# A nanobody against a ketosteroid isomerase homolog

The target was a ketosteroid isomerase homolog from Alphaproteobacteria, possibly one domain of a larger protein. Its site combined strands, loops and a helical stretch. The structures and binding effects described here were all computed by a predictive model, and none was measured.

Target sequence: MSDIAELEAAENARCNALMNNDVDGLAAMLADDLAHVHLNGNVDGKDAYLAGVRDRFRFLSVRRDNLQIRVIGDTAVMIGDLIQQTRTLETNTDFDIKAVTTQVWARQNGKWTLNTCHNALPA

Starting nanobody: QVQLVESGGGLVQAGGSLRLSCAASGSISGINLMGWYRQAPGKQRELVATILLGVVTKYADSVKGRFTISRDNAKNTVYLQMNSLKPEDTAVYYCRHVGLGPDSDSDYWGQGTQVTVSS

A model of the two together, with the target as the first chain:
Amino acid sequence: MSDIAELEAAENARCNALMNNDVDGLAAMLADDLAHVHLNGNVDGKDAYLAGVRDRFRFLSVRRDNLQIRVIGDTAVMIGDLIQQTRTLETNTDFDIKAVTTQVWARQNGKWTLNTCHNALPA
Amino acid sequence: QVQLVESGGGLVQAGGSLRLSCAASGSISGINLMGWYRQAPGKQRELVATILLGVVTKYADSVKGRFTISRDNAKNTVYLQMNSLKPEDTAVYYCRHVGLGPDSDSDYWGQGTQVTVSS
């Protein structure tokens, strides 16, 4: 299986874990030193990000379109559209979110894990 | 502890415009949701418009295309621009702040500002 195909499968699995609220499955896909940059520039580490997925948000749909993947040894940069519908649990309110999302993946022990996820508003 | 103070309400003719402001005092940072709710006499409080992370907006169907929510991070202020006002928009409008970070369950409301739309 090519590195590109593995990375596409990893991102698909990550999106499915979000949609299924599979917090443990998601945690296994994330680097321990994850940086997740939200649309407002706030940065969560792994534990804070996973707490949000567990306790604050539900992901009703998550799709990536137009992914461009560059593999540089055991590092990959993945850029493309993020289209998702997110529910805030405290307010029971659904948001339609569109972003251009850049991700850095690292291969460790033969497995791609997500190190960085940076969301930006589309132009 | 956050205090929210609404202003900009008043009496306006149908078809007119108002801009509500919600100034926040105290620490409002991190992952949050701010919004405007309204309550007409004899009715339940309902969502009007909300803004997640200061950038992602949601509107009630009854106000889409007429109302715009926005946030000025430098002033810790959320605005509701209300255009093409109708008598059915008459209500007390409340600002709300909900902290959504891992260490926050904070949910704060303002005291409300009256909006009255005459026909």

Numbering is sequential along each chain, with no antibody scheme. Every swap was in the binder, and each variant was built on, and compared with, the best design so far.

## CDR2 and the target's strands

The first variant was p.Leu52Ile/p.Leu53Lys. Leu52 had rested on target Thr88 and Phe95, and Leu53 on target Asn40. Computed binding went down sharply, and no reliable complex emerged. Either the earlier branching of isoleucine or the charge of lysine may have spoiled the fit.

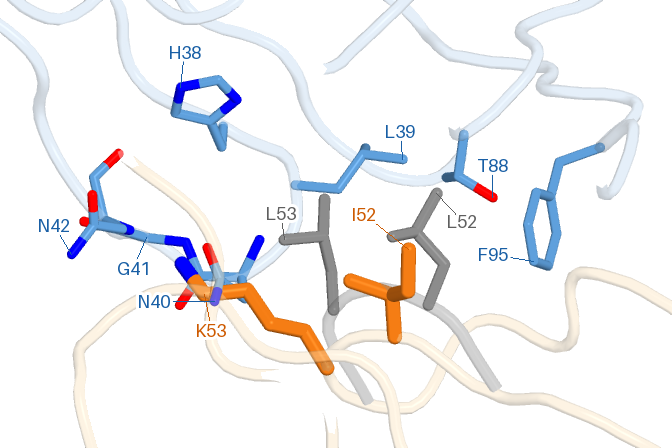
The swaps p.Leu52Ile/p.Leu53Lys, laid onto the earlier pose near target Asn40, Thr88 and Phe95, with old side chains gray, new ones orange and target residues blue. Here and below, any dashes link polar atoms that lie close in one sampled model; the discussion ignores those that don't recur across predictions.

In p.Val56Ile/p.Pro102Tyr, the valine had touched target Phe95 and Ile97, and the proline target Ala48. This was a better predicted binder, and both swaps were kept. Ile56 added target Leu39 to its contacts, while Tyr102 only grazed target Arg56. The extra carbon plausibly filled a hydrophobic gap, though neither swap was tested alone.

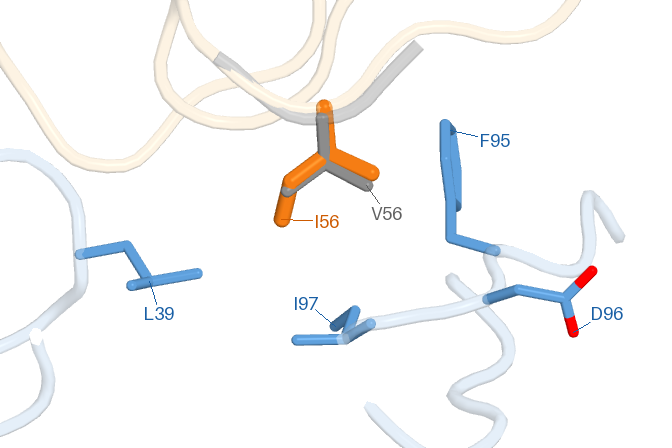
The swap p.Val56Ile beside target Leu39, Phe95 and Ile97.

Next, p.Ile56Leu/p.Ser104His changed that isoleucine and a serine whose backbone hydrogen-bonded to target Arg56. The predicted effect was negative. Leu56 no longer reached target Leu39, and His104 merely brushed target Arg56, so lost packing, the lost bond or both could have been responsible.

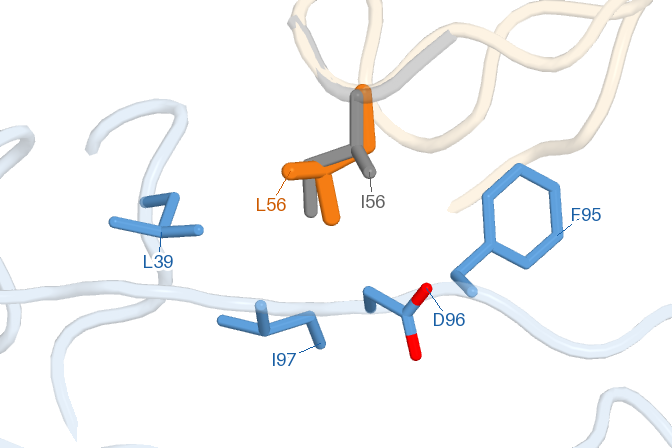
The swap p.Ile56Leu beside target Leu39, Phe95 and Ile97.

## CDR1 and the target's loops

The single swap p.Leu33Thr replaced a side chain nestled against target Thr88, Thr91 and Phe95. It was predicted to be strongly deleterious and left no trustworthy pose. Threonine, shorter and more polar, probably could not cover this patch.

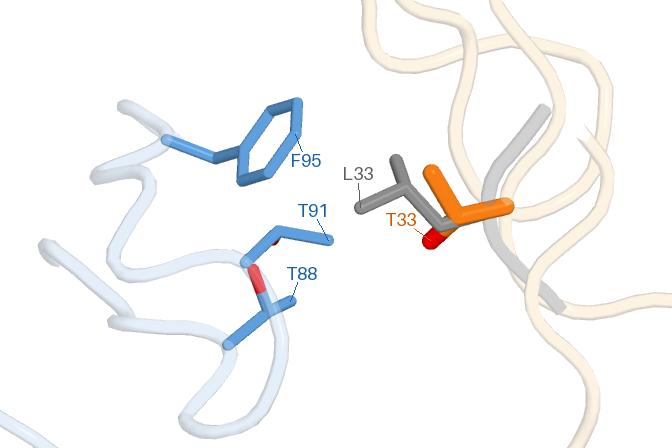
The swap p.Leu33Thr, laid onto the earlier pose at target Thr88, Thr91 and Phe95.

With p.Gly30Asn/p.Ile31His, the changes fell on a glycine whose backbone bonded to target Asn40 and an isoleucine lying against target His38 and Asn42. Computed binding went down. The nanobody sat differently, with Asn30 just reaching target Asp96 and His31 lacking a steady partner. The original placement may have needed glycine's flexibility, isoleucine's nonpolar surface or both.

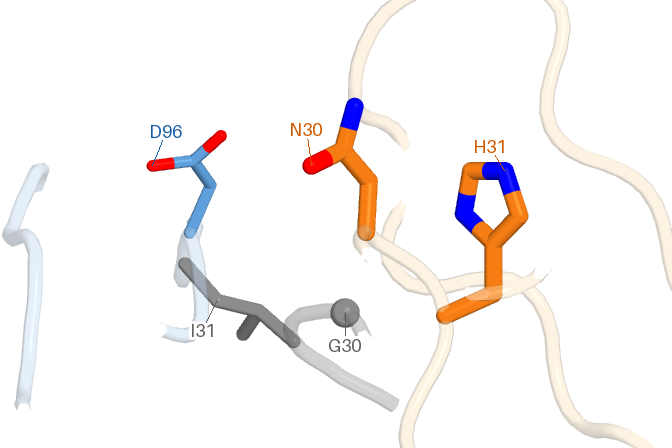
The swaps p.Gly30Asn/p.Ile31His near target Asp96, with the old binder laid onto the new pose.

Ser29, changed in p.Ser29Tyr, also had a backbone hydrogen bond to target Asn40. The variant was a much poorer predicted binder. The pose shifted, Tyr29 made no lasting contact, and binder Val55 lost target Leu121. The bulky ring seemed incompatible with the loop's close approach.

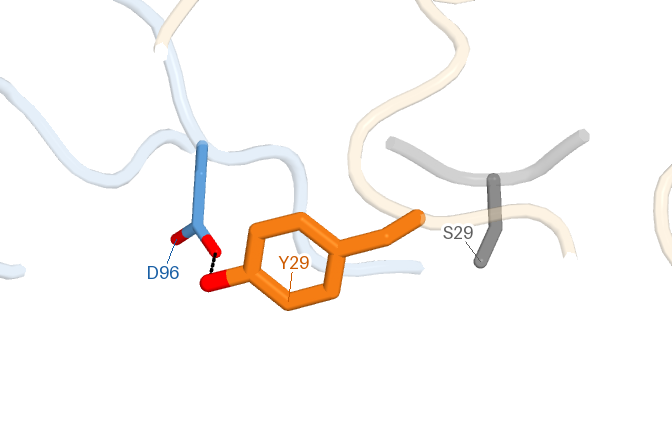
The swap p.Ser29Tyr near target Asp96, with the old binder laid onto the new pose.

The pair p.Gly30Ser/p.Asp103Val altered the glycine bonded to target Asn40 and a CDR3 aspartate with no steady contact. The predicted effect was strongly negative. Neither new residue engaged the target, and the pose moved, separating binder Thr50, Val98 and Ser104 from target Phe95, Thr91 and Arg56, respectively. Both replacements of Gly30 thus accompanied a displaced binder, suggesting that a side chain fitted poorly there, although each came with another swap.

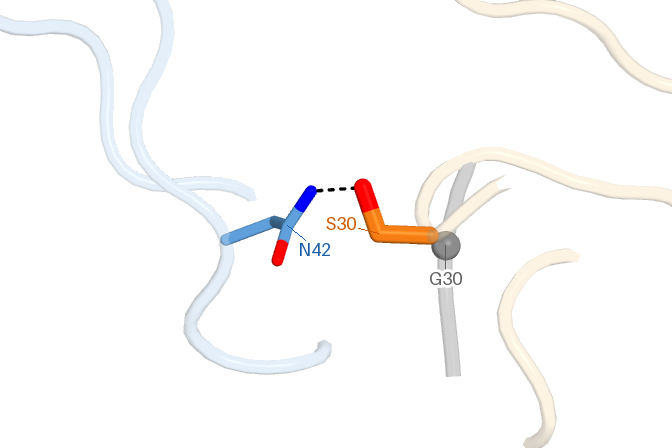
The swap p.Gly30Ser near target Asn42.

## Around the target's Phe57 and Glu90

In p.Leu53Phe/p.Asp107Ser, the leucine had lain on target Asn40, and the aspartate had sat near the like charge of target Glu90. Computed binding went up, and both swaps were carried forward. Phe53 reached target Phe57 as well as Asn40, and Ser107 lightly touched target Glu90, though binder Val98 lost target Thr91. Added aromatic packing and relief of charge repulsion were both plausible causes.

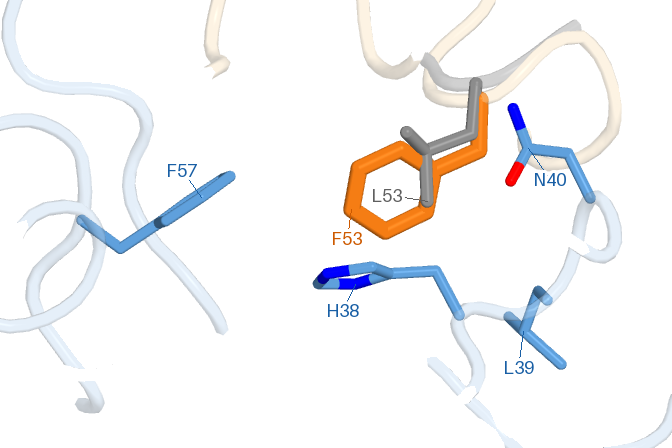
The swap p.Leu53Phe among target His38, Leu39, Asn40 and Phe57.

The variant p.Leu33Arg/p.Ser104Val revisited the leucine on target Thr88, Thr91 and Phe95 and the serine bonded to target Arg56. It was predicted to be highly deleterious, with no dependable complex. A charged group would likely suit the leucine's patch badly, but the valine may also have contributed.

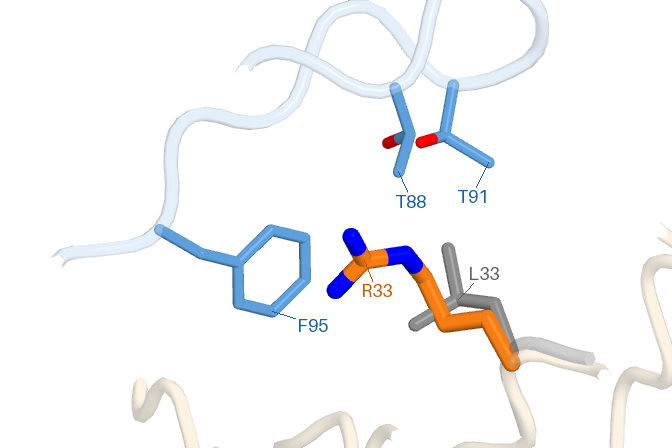
The swap p.Leu33Arg, laid onto the earlier pose at target Thr88, Thr91 and Phe95.

In p.Thr57Leu/p.Ser107Glu, the threonine had no regular partner and the serine only skimmed target Glu90. Computed binding fell steeply, and the model could not place the nanobody with confidence. Glutamate may have restored repulsion, yet aspartate there had allowed a bound pose, so charge alone was an incomplete explanation.

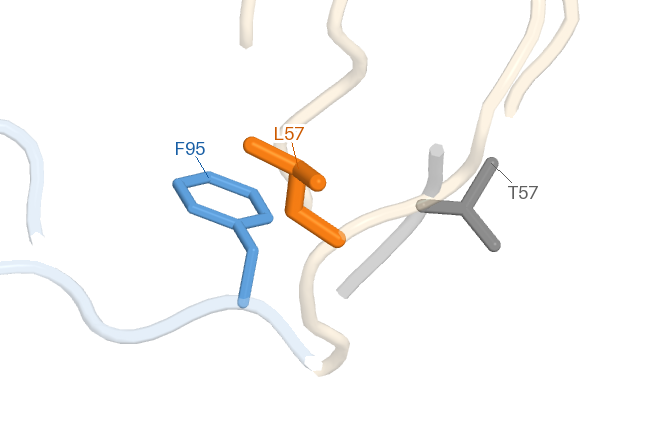
The swap p.Thr57Leu, laid onto the earlier pose near target Phe95.

The swap p.Asn32Asp added a negative charge at a CDR1 position without steady target contact. The predicted effect was positive, and this became the best design so far. Asp32 had no stable partner on the target either, so the contacts did not explain the gain.

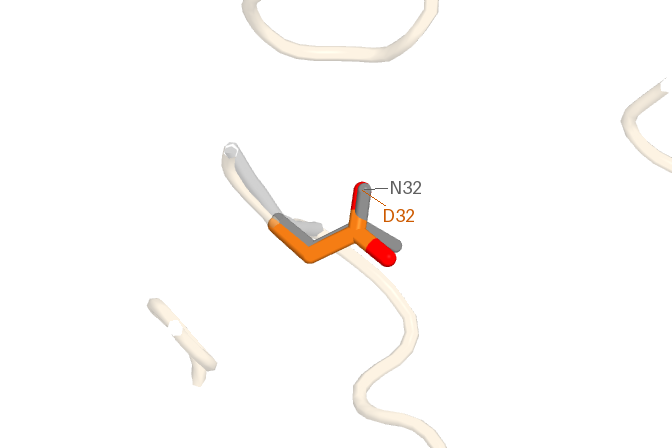
The swap p.Asn32Asp, with no target residue close enough to be drawn.

## CDR3 and the neighboring CDR1 contacts

Gly101, whose backbone bonded to target Arg56, was replaced in p.Gly101Glu. The result was a far poorer predicted binder. The bond disappeared and Glu101 lay near target Asp44, suggesting charge repulsion, perhaps compounded by lost backbone flexibility.

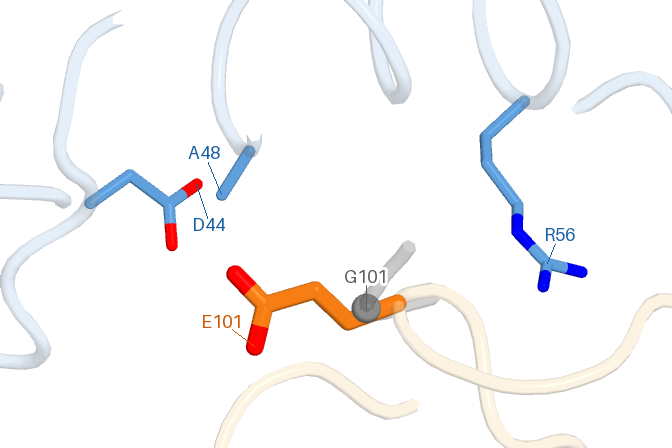
The swap p.Gly101Glu with target Asp44, Ala48 and Arg56.

In p.Leu33Tyr/p.Asp105Glu, the leucine had covered target Thr88, Thr91 and Phe95, and the aspartate had grazed target Arg56. The pair was predicted to be neutral and was not kept. Tyr33 exchanged target Thr88 for Thr93, and Glu105 had no steady contact. Binder Phe53 gained target His38 and binder Val98 regained target Thr91, but binder Arg96 lost its salt bridge to target Glu90. Gains and losses may have canceled.

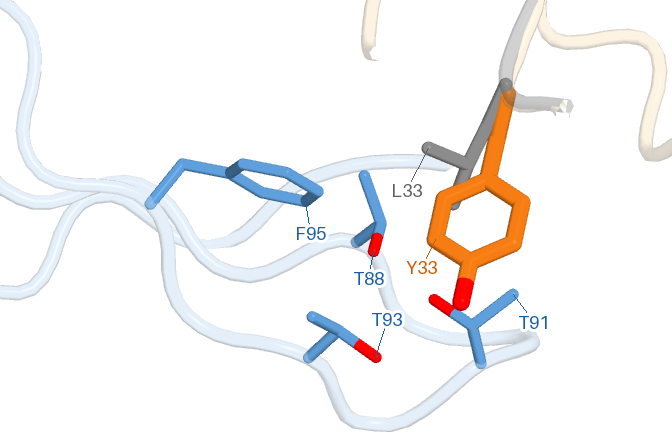
The swap p.Leu33Tyr with target Thr88, Thr91, Thr93 and Phe95.

The variant p.Ile31Phe/p.Leu100Phe enlarged two residues that touched target Phe57, with Ile31 also meeting target His38 and Asn42. Computed binding dropped greatly, and no convincing pose remained. One or both rings may have crowded a space already filled.

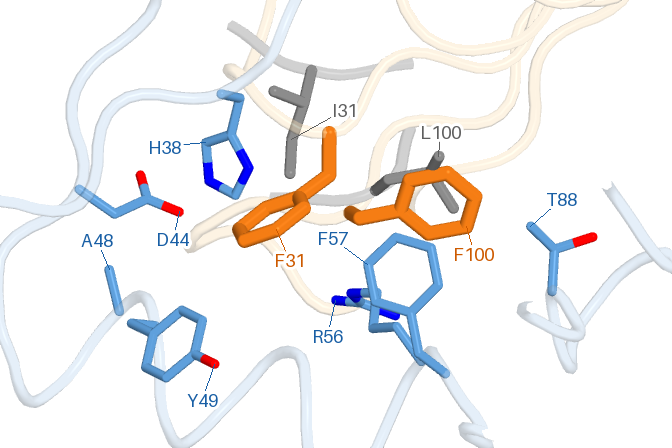
The swaps p.Ile31Phe/p.Leu100Phe, with target residues including His38, Arg56 and Phe57.

The swap p.Ser106Thr added a methyl group to a residue in marginal contact with target Glu90. Computed binding was essentially unchanged, so the serine stayed. Thr106 and binder Ser107 now lay against target Glu90, and binder Leu100 against target Arg56, but this extra contact apparently added little.

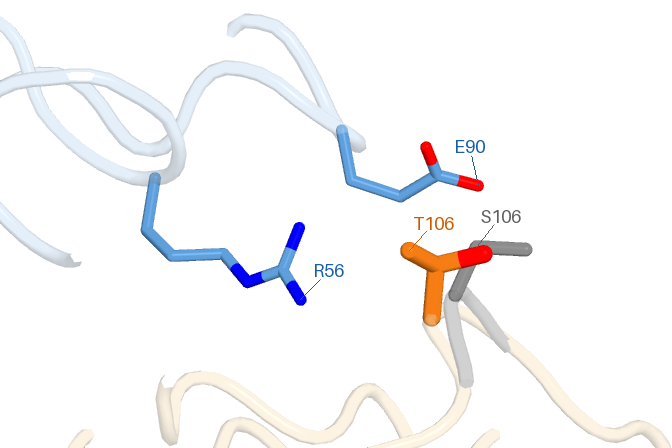
The swap p.Ser106Thr with target Arg56 and Glu90.

Then p.Leu33Ile/p.Tyr102Trp changed the leucine on target Thr88, Thr91 and Phe95 and the tyrosine, which by now rested on target Ala48 and Ala51. It was a poorer predicted binder. Trp102 retained both alanines, whereas Ile33 lost target Thr88. Since Tyr33 had also lost that contact in a neutral variant, the cause may have been isoleucine's failure to gain another, or tryptophan's bulk.

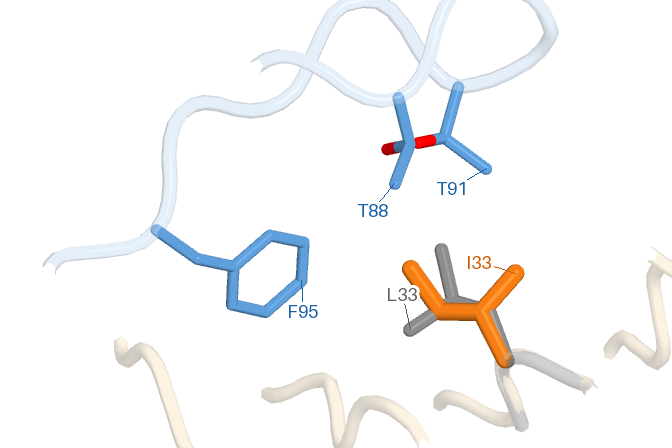
The swap p.Leu33Ile with target Thr88, Thr91 and Phe95.

In p.Arg96Phe/p.Asp105Leu, the arginine had formed the salt bridge to target Glu90, and the aspartate had brushed target Arg56. The predicted effect was severely negative, with no credible complex. Removing two charges that faced opposite charges on the target was a likely cause, though their shares could not be separated.

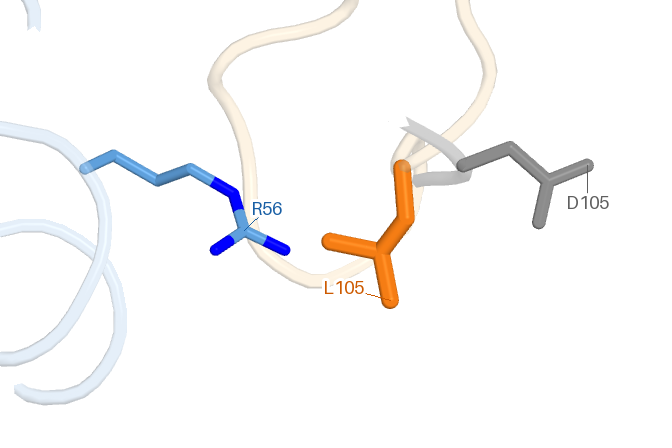
The swap p.Asp105Leu near target Arg56.

## What the target wants from a binder

The best design overall carried p.Asn32Asp/p.Leu53Phe/p.Val56Ile/p.Pro102Tyr/p.Asp107Ser. It was a far better predicted binder than the starting nanobody, with a confidently modelled interface.

Final sequence: QVQLVESGGGLVQAGGSLRLSCAASGSISGIDLMGWYRQAPGKQRELVATILFGVITKYADSVKGRFTISRDNAKNTVYLQMNSLKPEDTAVYYCRHVGLGYDSDSSYWGQGTQVTVSS

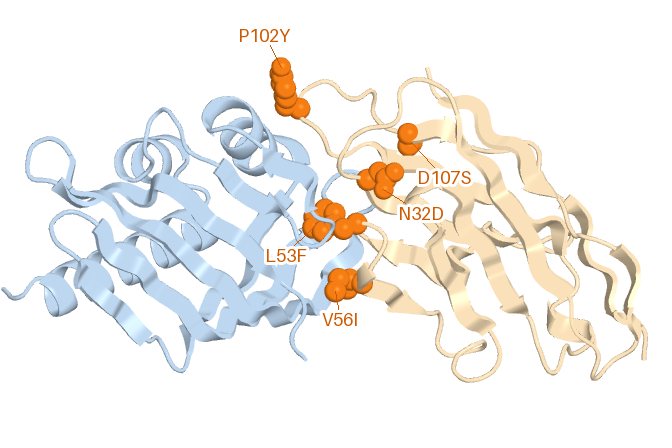
The final complex, with the target pale blue, the binder pale orange and side chains that differ from the start as orange spheres.

The predictions favored well-fitted hydrophobic side chains around two phenylalanines. Target Phe95 was surrounded by binder Leu33, Thr50, Leu52, Ile56 and Lys58, with Ile56 also reaching target Leu39. Target Phe57 was met by binder Ile31, Phe53 and Leu100. Position 33 seemed to need a sizable uncharged residue, with leucine retained and tyrosine apparently tolerated. Binder Tyr102 covered target Ala48 and Ala51.

On the polar side, the predictions favored small residues at binder positions 29, 30, 101 and 104, where the backbone could bond to target Asn40 or Arg56. Target Glu90 was best served by a positive partner, binder Arg96, and a neutral hydrogen-bonding one, binder Ser107. Aspartate was preferred to asparagine at binder position 32, for no visible reason.

The predictions argued against acidic side chains near target Asp44 or Glu90, a short polar or charged residue at binder position 33, added bulk at the backbone contacts, and phenylalanines at binder positions 31 and 100 together.